Side-chain replacements in a minibinder against an SMI1/KNR4 family protein

The target, an SMI1/KNR4 family protein from Enterobacteriaceae, had the sequence MKWPLIEDGLPFPSDYIEFINEYGSGRIADFIIIFNPFSKNEDVNFFEQYKFILEGLTYLIESNKDYYNYQLYPKDNGFIPLGVTDNGDYLFWVANSRDNSELWTVAIIAARSPEVEYFDGGLTDFLERLLRN

The starting design, a 72-residue minibinder, had the sequence SLLEPLKPEDAKYAYRKQLEAIAAQIKALIEQYLEALPNYPDKEEREESKKIIEKYQKFFDKLEKKLDELNQ

The binder's N-terminal loop lay along target residues Ser25 to Ile28, near Phe19 and Tyr23. Its two helices met the target helix bearing Phe52, Gly56, Tyr59 and Leu60, and the first also reached the target loops around Asp86 and Arg112. All structures and binding changes were computed, reflecting how a predictive model rated each interface, and none was measured.

The first design changed tyrosine 15 to methionine in the binder's first helix, where the ring had touched target Asp43, Gln49 and Phe52 and hydrogen-bonded to Gln49. Predicted binding was stronger, and this became the current lead. Methionine retained only Asp43 and Gln49, but binder Leu6 gained a backbone hydrogen bond with target Ser25. A flexible side chain may have let the binder settle more comfortably.

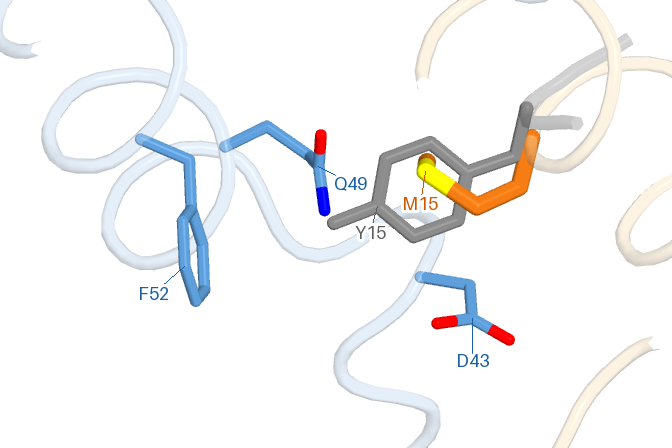
Tyrosine 15 to methionine beside target Asp43, Gln49 and Phe52, with the old side chain gray, the new one orange and target residues blue. Each close-up shows one of several predicted models, with close polar atoms joined by dashes; the text counts only contacts that most of the models share.

Alanine 21 to glutamine altered a first-helix residue that had only grazed target Arg112. The design scored level with the current lead and was set aside. Glutamine reached target Ala111, but the Leu6 backbone bond disappeared, so gains and losses may have cancelled.

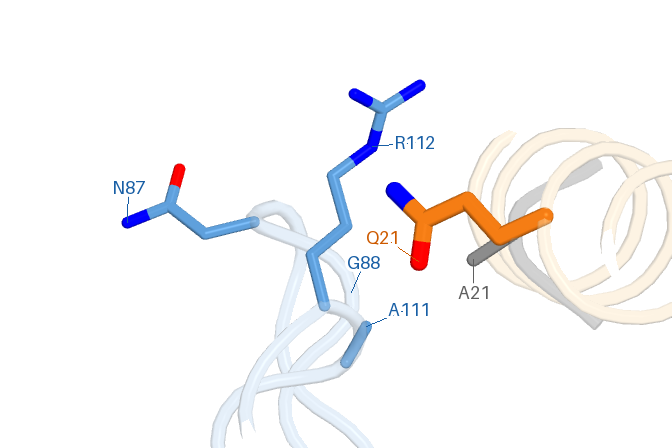
Alanine 21 to glutamine near target Ala111 and Arg112.

The next design combined tyrosine 13 to threonine, glutamine 25 to leucine and phenylalanine 59 to tyrosine. Tyr13 had contacted target Asp86, and Gln25 target Leu60 and Arg112. Phe59, in the second helix, had covered target Phe52, Glu55, Gly56 and Tyr59. Predicted binding was essentially unchanged, and the current lead stayed. Threonine made no lasting contact, leucine kept both partners, and tyrosine preserved the ring's packing while hydrogen-bonding to the backbone of target Phe52 and Gly56. Lacking a side chain, that glycine probably left room for either flat ring.

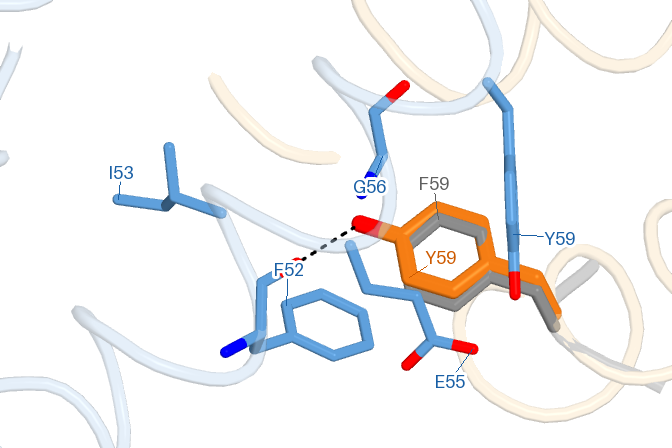
Phenylalanine 59 to tyrosine over target Phe52, Glu55, Gly56 and Tyr59.

Tyrosine 56 to phenylalanine was paired with phenylalanine 59 to leucine. Binder Tyr56 had leaned on target Tyr59 and hydrogen-bonded to Glu62, beside the patch that Phe59 covered. This design scored far below the current lead, with no reliable placement on the target. Losing the hydroxyl, the flat ring or both could have been responsible.

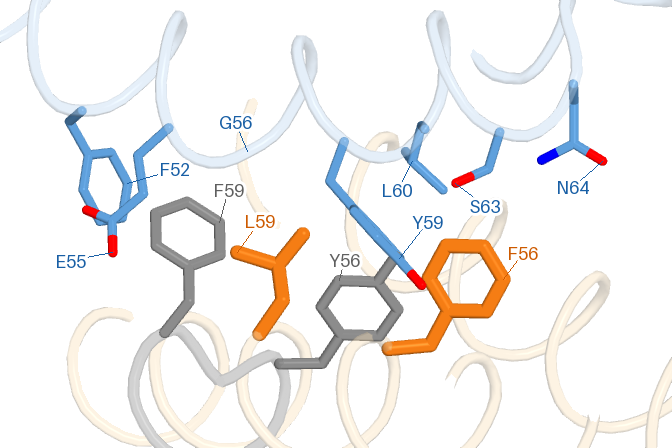
Tyrosine 56 to phenylalanine and phenylalanine 59 to leucine near target Phe52, Gly56 and Tyr59.

Glutamine 25 to serine and phenylalanine 59 to valine shortened the residues facing target Leu60 and Gly56, respectively. Predicted binding was much weaker, and the binder's position became uncertain. Both new side chains were probably too short to reach their former partners.

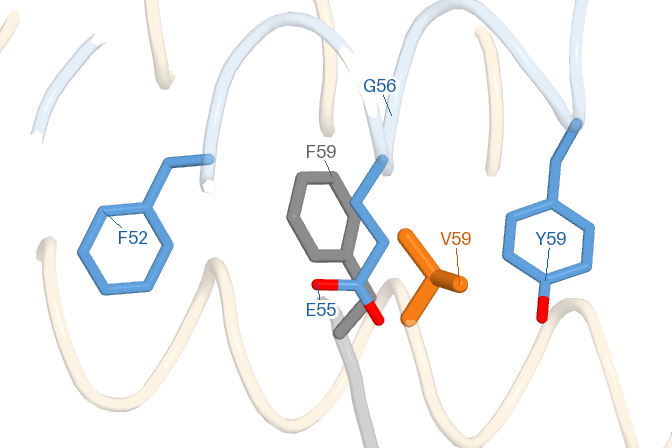
Phenylalanine 59 to valine beside target Phe52, Glu55, Gly56 and Tyr59.

Phenylalanine 59 to valine was also tried with leucine 3 to glutamate, in the loop, where leucine had nestled against target Phe19, Tyr23 and Ile28. The result fell far below the current lead and gave no dependable complex. A charge would be expected to suit that nonpolar patch poorly, although valine, shared with the previous design, might have been enough.

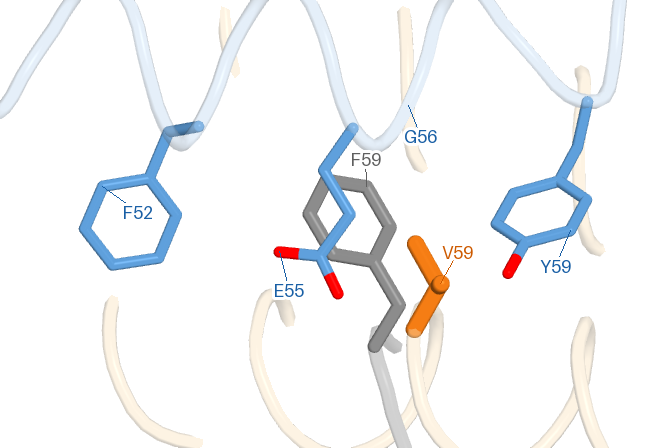
Phenylalanine 59 to valine facing target Glu55, Gly56 and Tyr59.

Another design joined leucine 2 to asparagine with isoleucine 26 to proline. The backbone of Leu2 had hydrogen-bonded to target Ala29, while Ile26 had touched target Tyr59 and Leu60. Predicted binding weakened sharply, leaving no credible arrangement. Proline cannot donate a backbone hydrogen bond and plausibly disrupted the first helix, though its effect was not isolated.

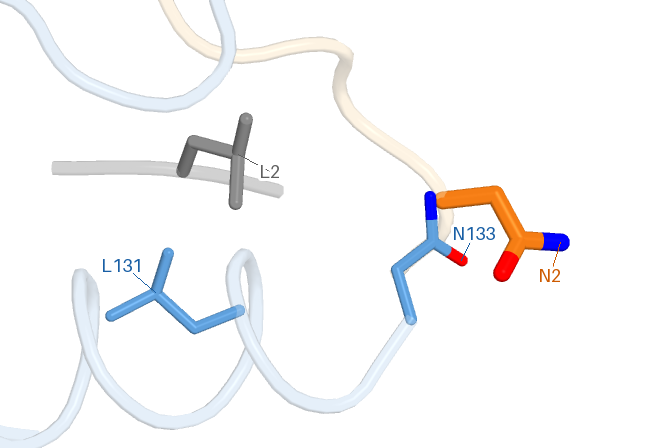
Leucine 2 to asparagine, laid onto the earlier design's pose, near target Leu131 and Asn133.

Leucine 2 to tyrosine and glutamine 25 to phenylalanine placed rings at the residues that had met target Ala29 and the Leu60 and Arg112 pair, respectively. The design scored far below the current lead and could not be placed with confidence. Either ring may have been too bulky, but the contacts did not settle this.

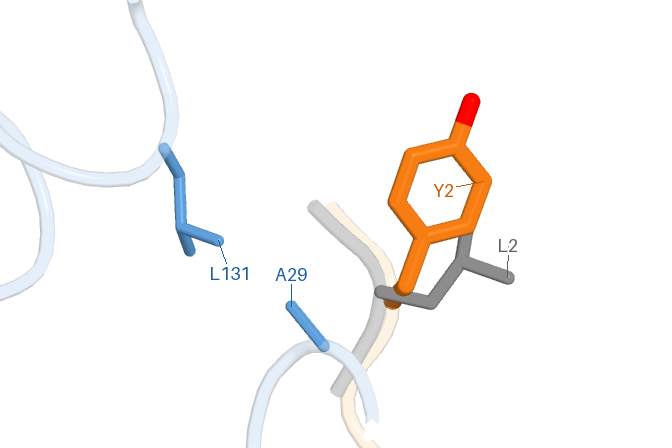
Leucine 2 to tyrosine near target Ala29 and Leu131.

Glutamate 4 to serine came with lysine 17 to alanine. Glu4 had made a backbone hydrogen bond with target Arg27 while sitting near the like-charged Asp30, and Lys17 had touched target Asp86. Stronger binding was predicted, making this the current lead. Serine kept the backbone bond and added another to Arg27's backbone, whereas alanine only brushed target Asp86 to Gly88. Relief of charge repulsion was a plausible, unisolated cause.

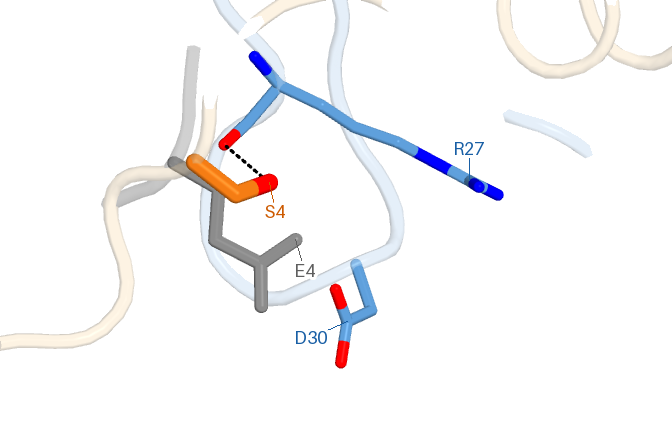
Glutamate 4 to serine beside target Arg27 and Asp30.

Alanine 21 to asparagine changed a residue now in slight contact with target Ala111. The design scored about the same as the current lead and was not kept. Asparagine hydrogen-bonded to target Arg112, but binder Ser4 lost its extra bond, perhaps offsetting the gain.

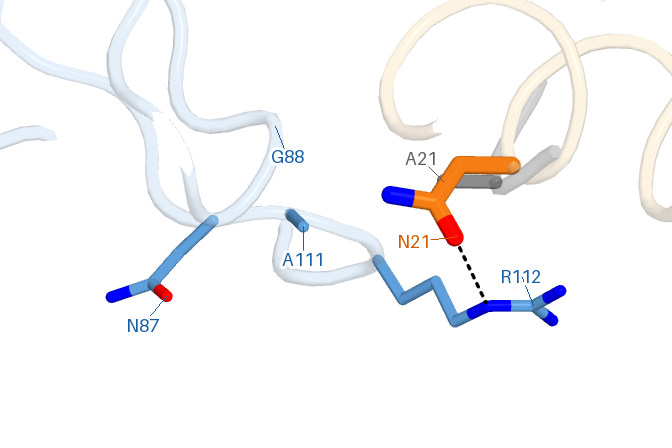
Alanine 21 to asparagine near target Asn87, Ala111 and Arg112.

Leucine 2 to phenylalanine accompanied phenylalanine 59 to methionine. Leu2 now rested against target Ala29 and Leu131, and Phe59 still lay over target Gly56. Predicted binding was far weaker, with no trustworthy binding geometry. Methionine may have been a poor substitute for a flat ring, or the ring at position 2 may have fitted badly.

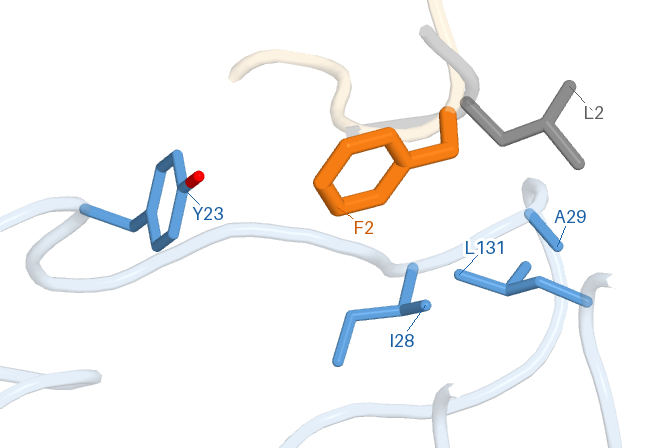
Leucine 2 to phenylalanine among target Tyr23, Ile28, Ala29 and Leu131.

Serine 4 to histidine and phenylalanine 59 to tryptophan enlarged the residue bonded to target Arg27 and the ring over target Gly56. Their design ranked far below the current lead, and its placement was unreliable. Tryptophan may have overfilled the space, so aromatic character alone might not suffice, although histidine could also have been responsible.

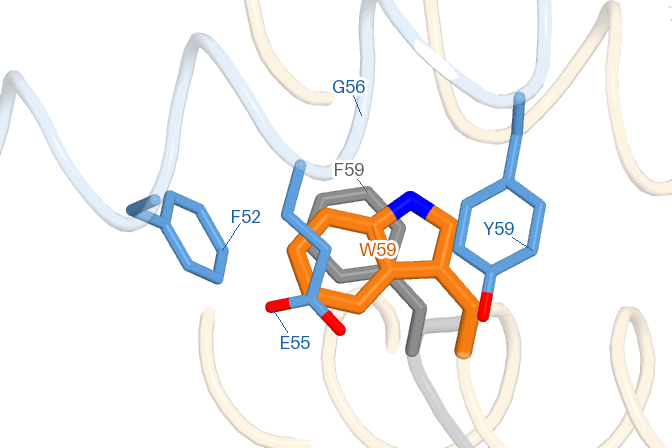
Phenylalanine 59 to tryptophan beside target Phe52, Glu55, Gly56 and Tyr59.

Isoleucine 22 to leucine was combined with lysine 62 to arginine. Ile22 had contacted target Gly56 and Leu60, while Lys62, in the second helix, had scarcely reached target Phe52 and Glu55. The pair scored above the current lead and replaced it. Leucine kept only Gly56, while arginine packed against Phe52 and formed a salt bridge with Glu55. Arginine's reach and leucine's greater preference for helices could each have helped.

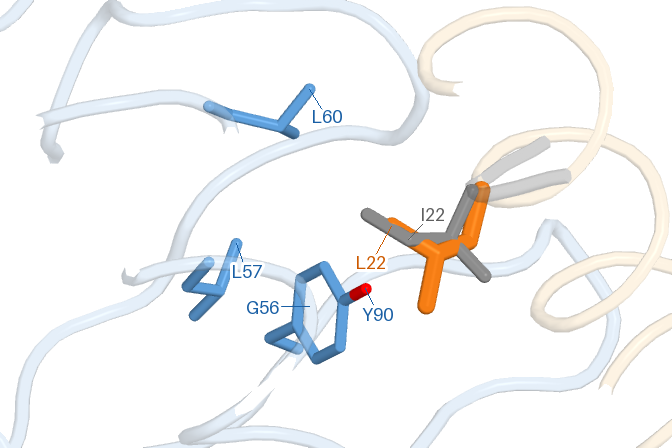
Isoleucine 22 to leucine near target Gly56, Leu57, Leu60 and Tyr90.

Alanine 21 to methionine lengthened a side chain then touching target Arg112. Predicted binding was weaker, so the current lead stood. Methionine contacted both Ala111 and Arg112, but binder Ala17 lost target Asn87. Since glutamine and asparagine had been neutral here, this partly charged surface seemed to tolerate added bulk better when it was polar.

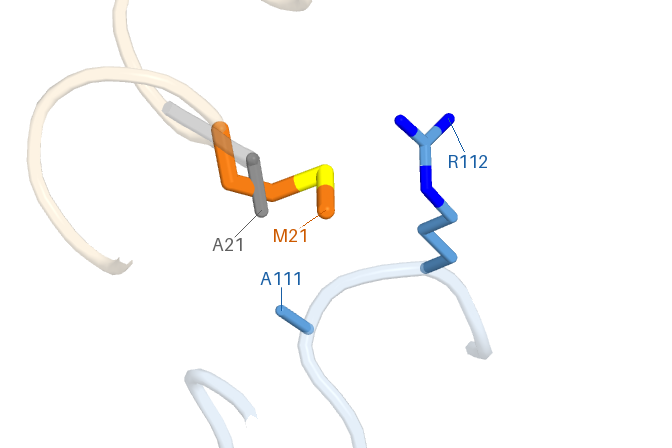
Alanine 21 to methionine beside target Ala111 and Arg112.

Leucine 3 to isoleucine was made with alanine 11 to isoleucine. Leu3 had occupied the target's Phe19, Tyr23 and Ile28 patch, and Ala11, in the first helix, had skimmed target Ile33, Asn41 and Val44. The design scored above the current lead and took its place. Ile3 retained Phe19 and Tyr23, Ile11 packed against Val44, and binder Leu22 gained target Phe52. Filling nonpolar space beside Val44 may have helped, though neither replacement was tested alone.

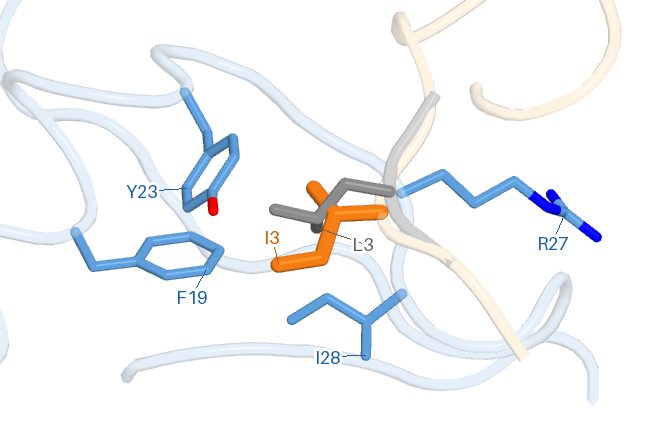
Leucine 3 to isoleucine near target Phe19, Tyr23, Arg27 and Ile28.

Leucine 22 to glycine and leucine 29 to aspartate altered two first-helix residues, one against target Phe52 and Gly56, the other against target Leu60 and Ser63. Predicted binding dropped steeply, and no convincing complex emerged. Glycine probably left a cavity and loosened the helix, while aspartate would have put a charge beside nonpolar Leu60.

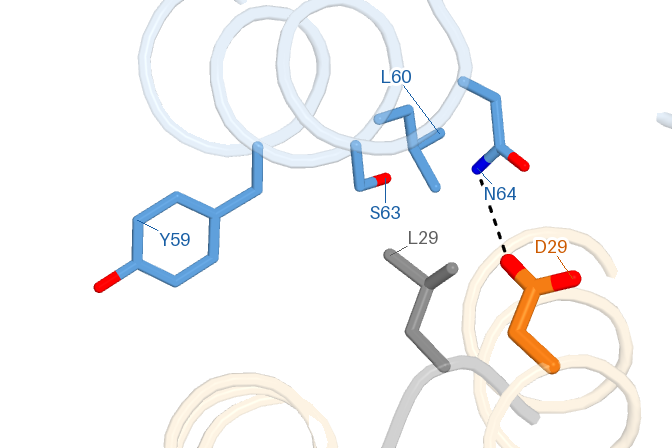
Leucine 29 to aspartate near target Tyr59, Leu60 and Ser63.

Leucine 6 to proline, alanine 21 to asparagine and leucine 29 to isoleucine were introduced together. Leu6 had touched target Ser25, Gly26, Ile33 and Val44, with a backbone bond to Ser25. Ala21 had met target Arg112, and Leu29 target Leu60 and Ser63. Predicted binding was stronger, and all three were kept. Proline lost the backbone bond but packed against Ser25, Arg27 and Ile33, possibly stiffening the binder's loop. Asparagine hydrogen-bonded to Arg112 and the backbone of target Asn87, and isoleucine kept both partners. Asparagine alone had been neutral earlier, so the gain may have depended on its companions or the intervening replacements.

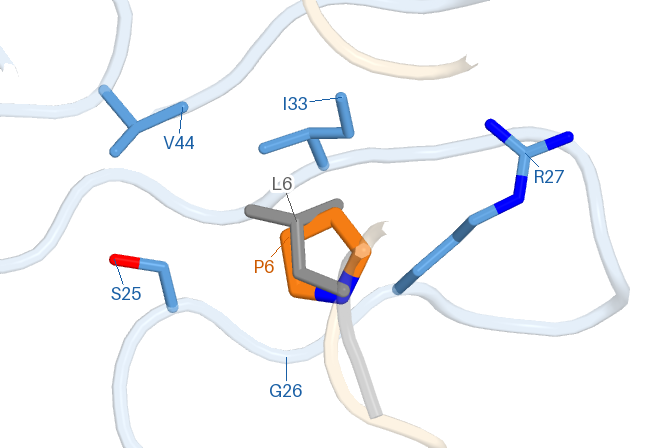
Leucine 6 to proline beside target Ser25, Gly26, Arg27, Ile33 and Val44.

This design was the best overall, scoring far above the start with a confidently predicted interface. Its sequence was SLISPPKPEDIKYAMRAQLENLAAQIKAIIEQYLEALPNYPDKEEREESKKIIEKYQKFFDRLEKKLDELNQ

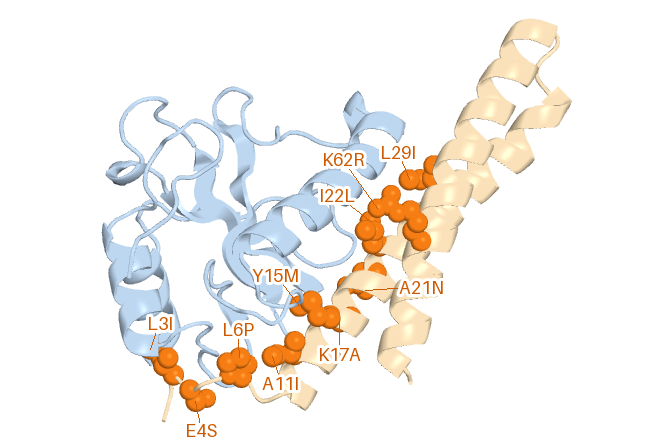
The final complex, with the target pale blue, the binder pale orange and side chains differing from the start as orange spheres.

The predictions favored a nonpolar face against target Phe52, Gly56, Tyr59 and Leu60, supplied by aliphatic residues at binder positions 19, 22, 26, 29 and 63, tyrosine at 56, and phenylalanine or tyrosine at 59. They also favored aliphatic residues at binder positions 2, 3 and 11, facing target Leu131, Phe19, Tyr23 and Val44, and methionine over tyrosine at 15. Around the edge, the preferred binder had a small neutral residue at 4, proline at 6, aspartate at 10 for target Arg27, asparagine at 21 for target Arg112, and arginine at 62 for target Glu55. Methionine at 21 was disfavored. So, on the weaker evidence of paired replacements, were smaller, non-aromatic or bulkier residues at 59, rings at 2, charges against nonpolar patches, and proline or glycine in the middle of the first helix.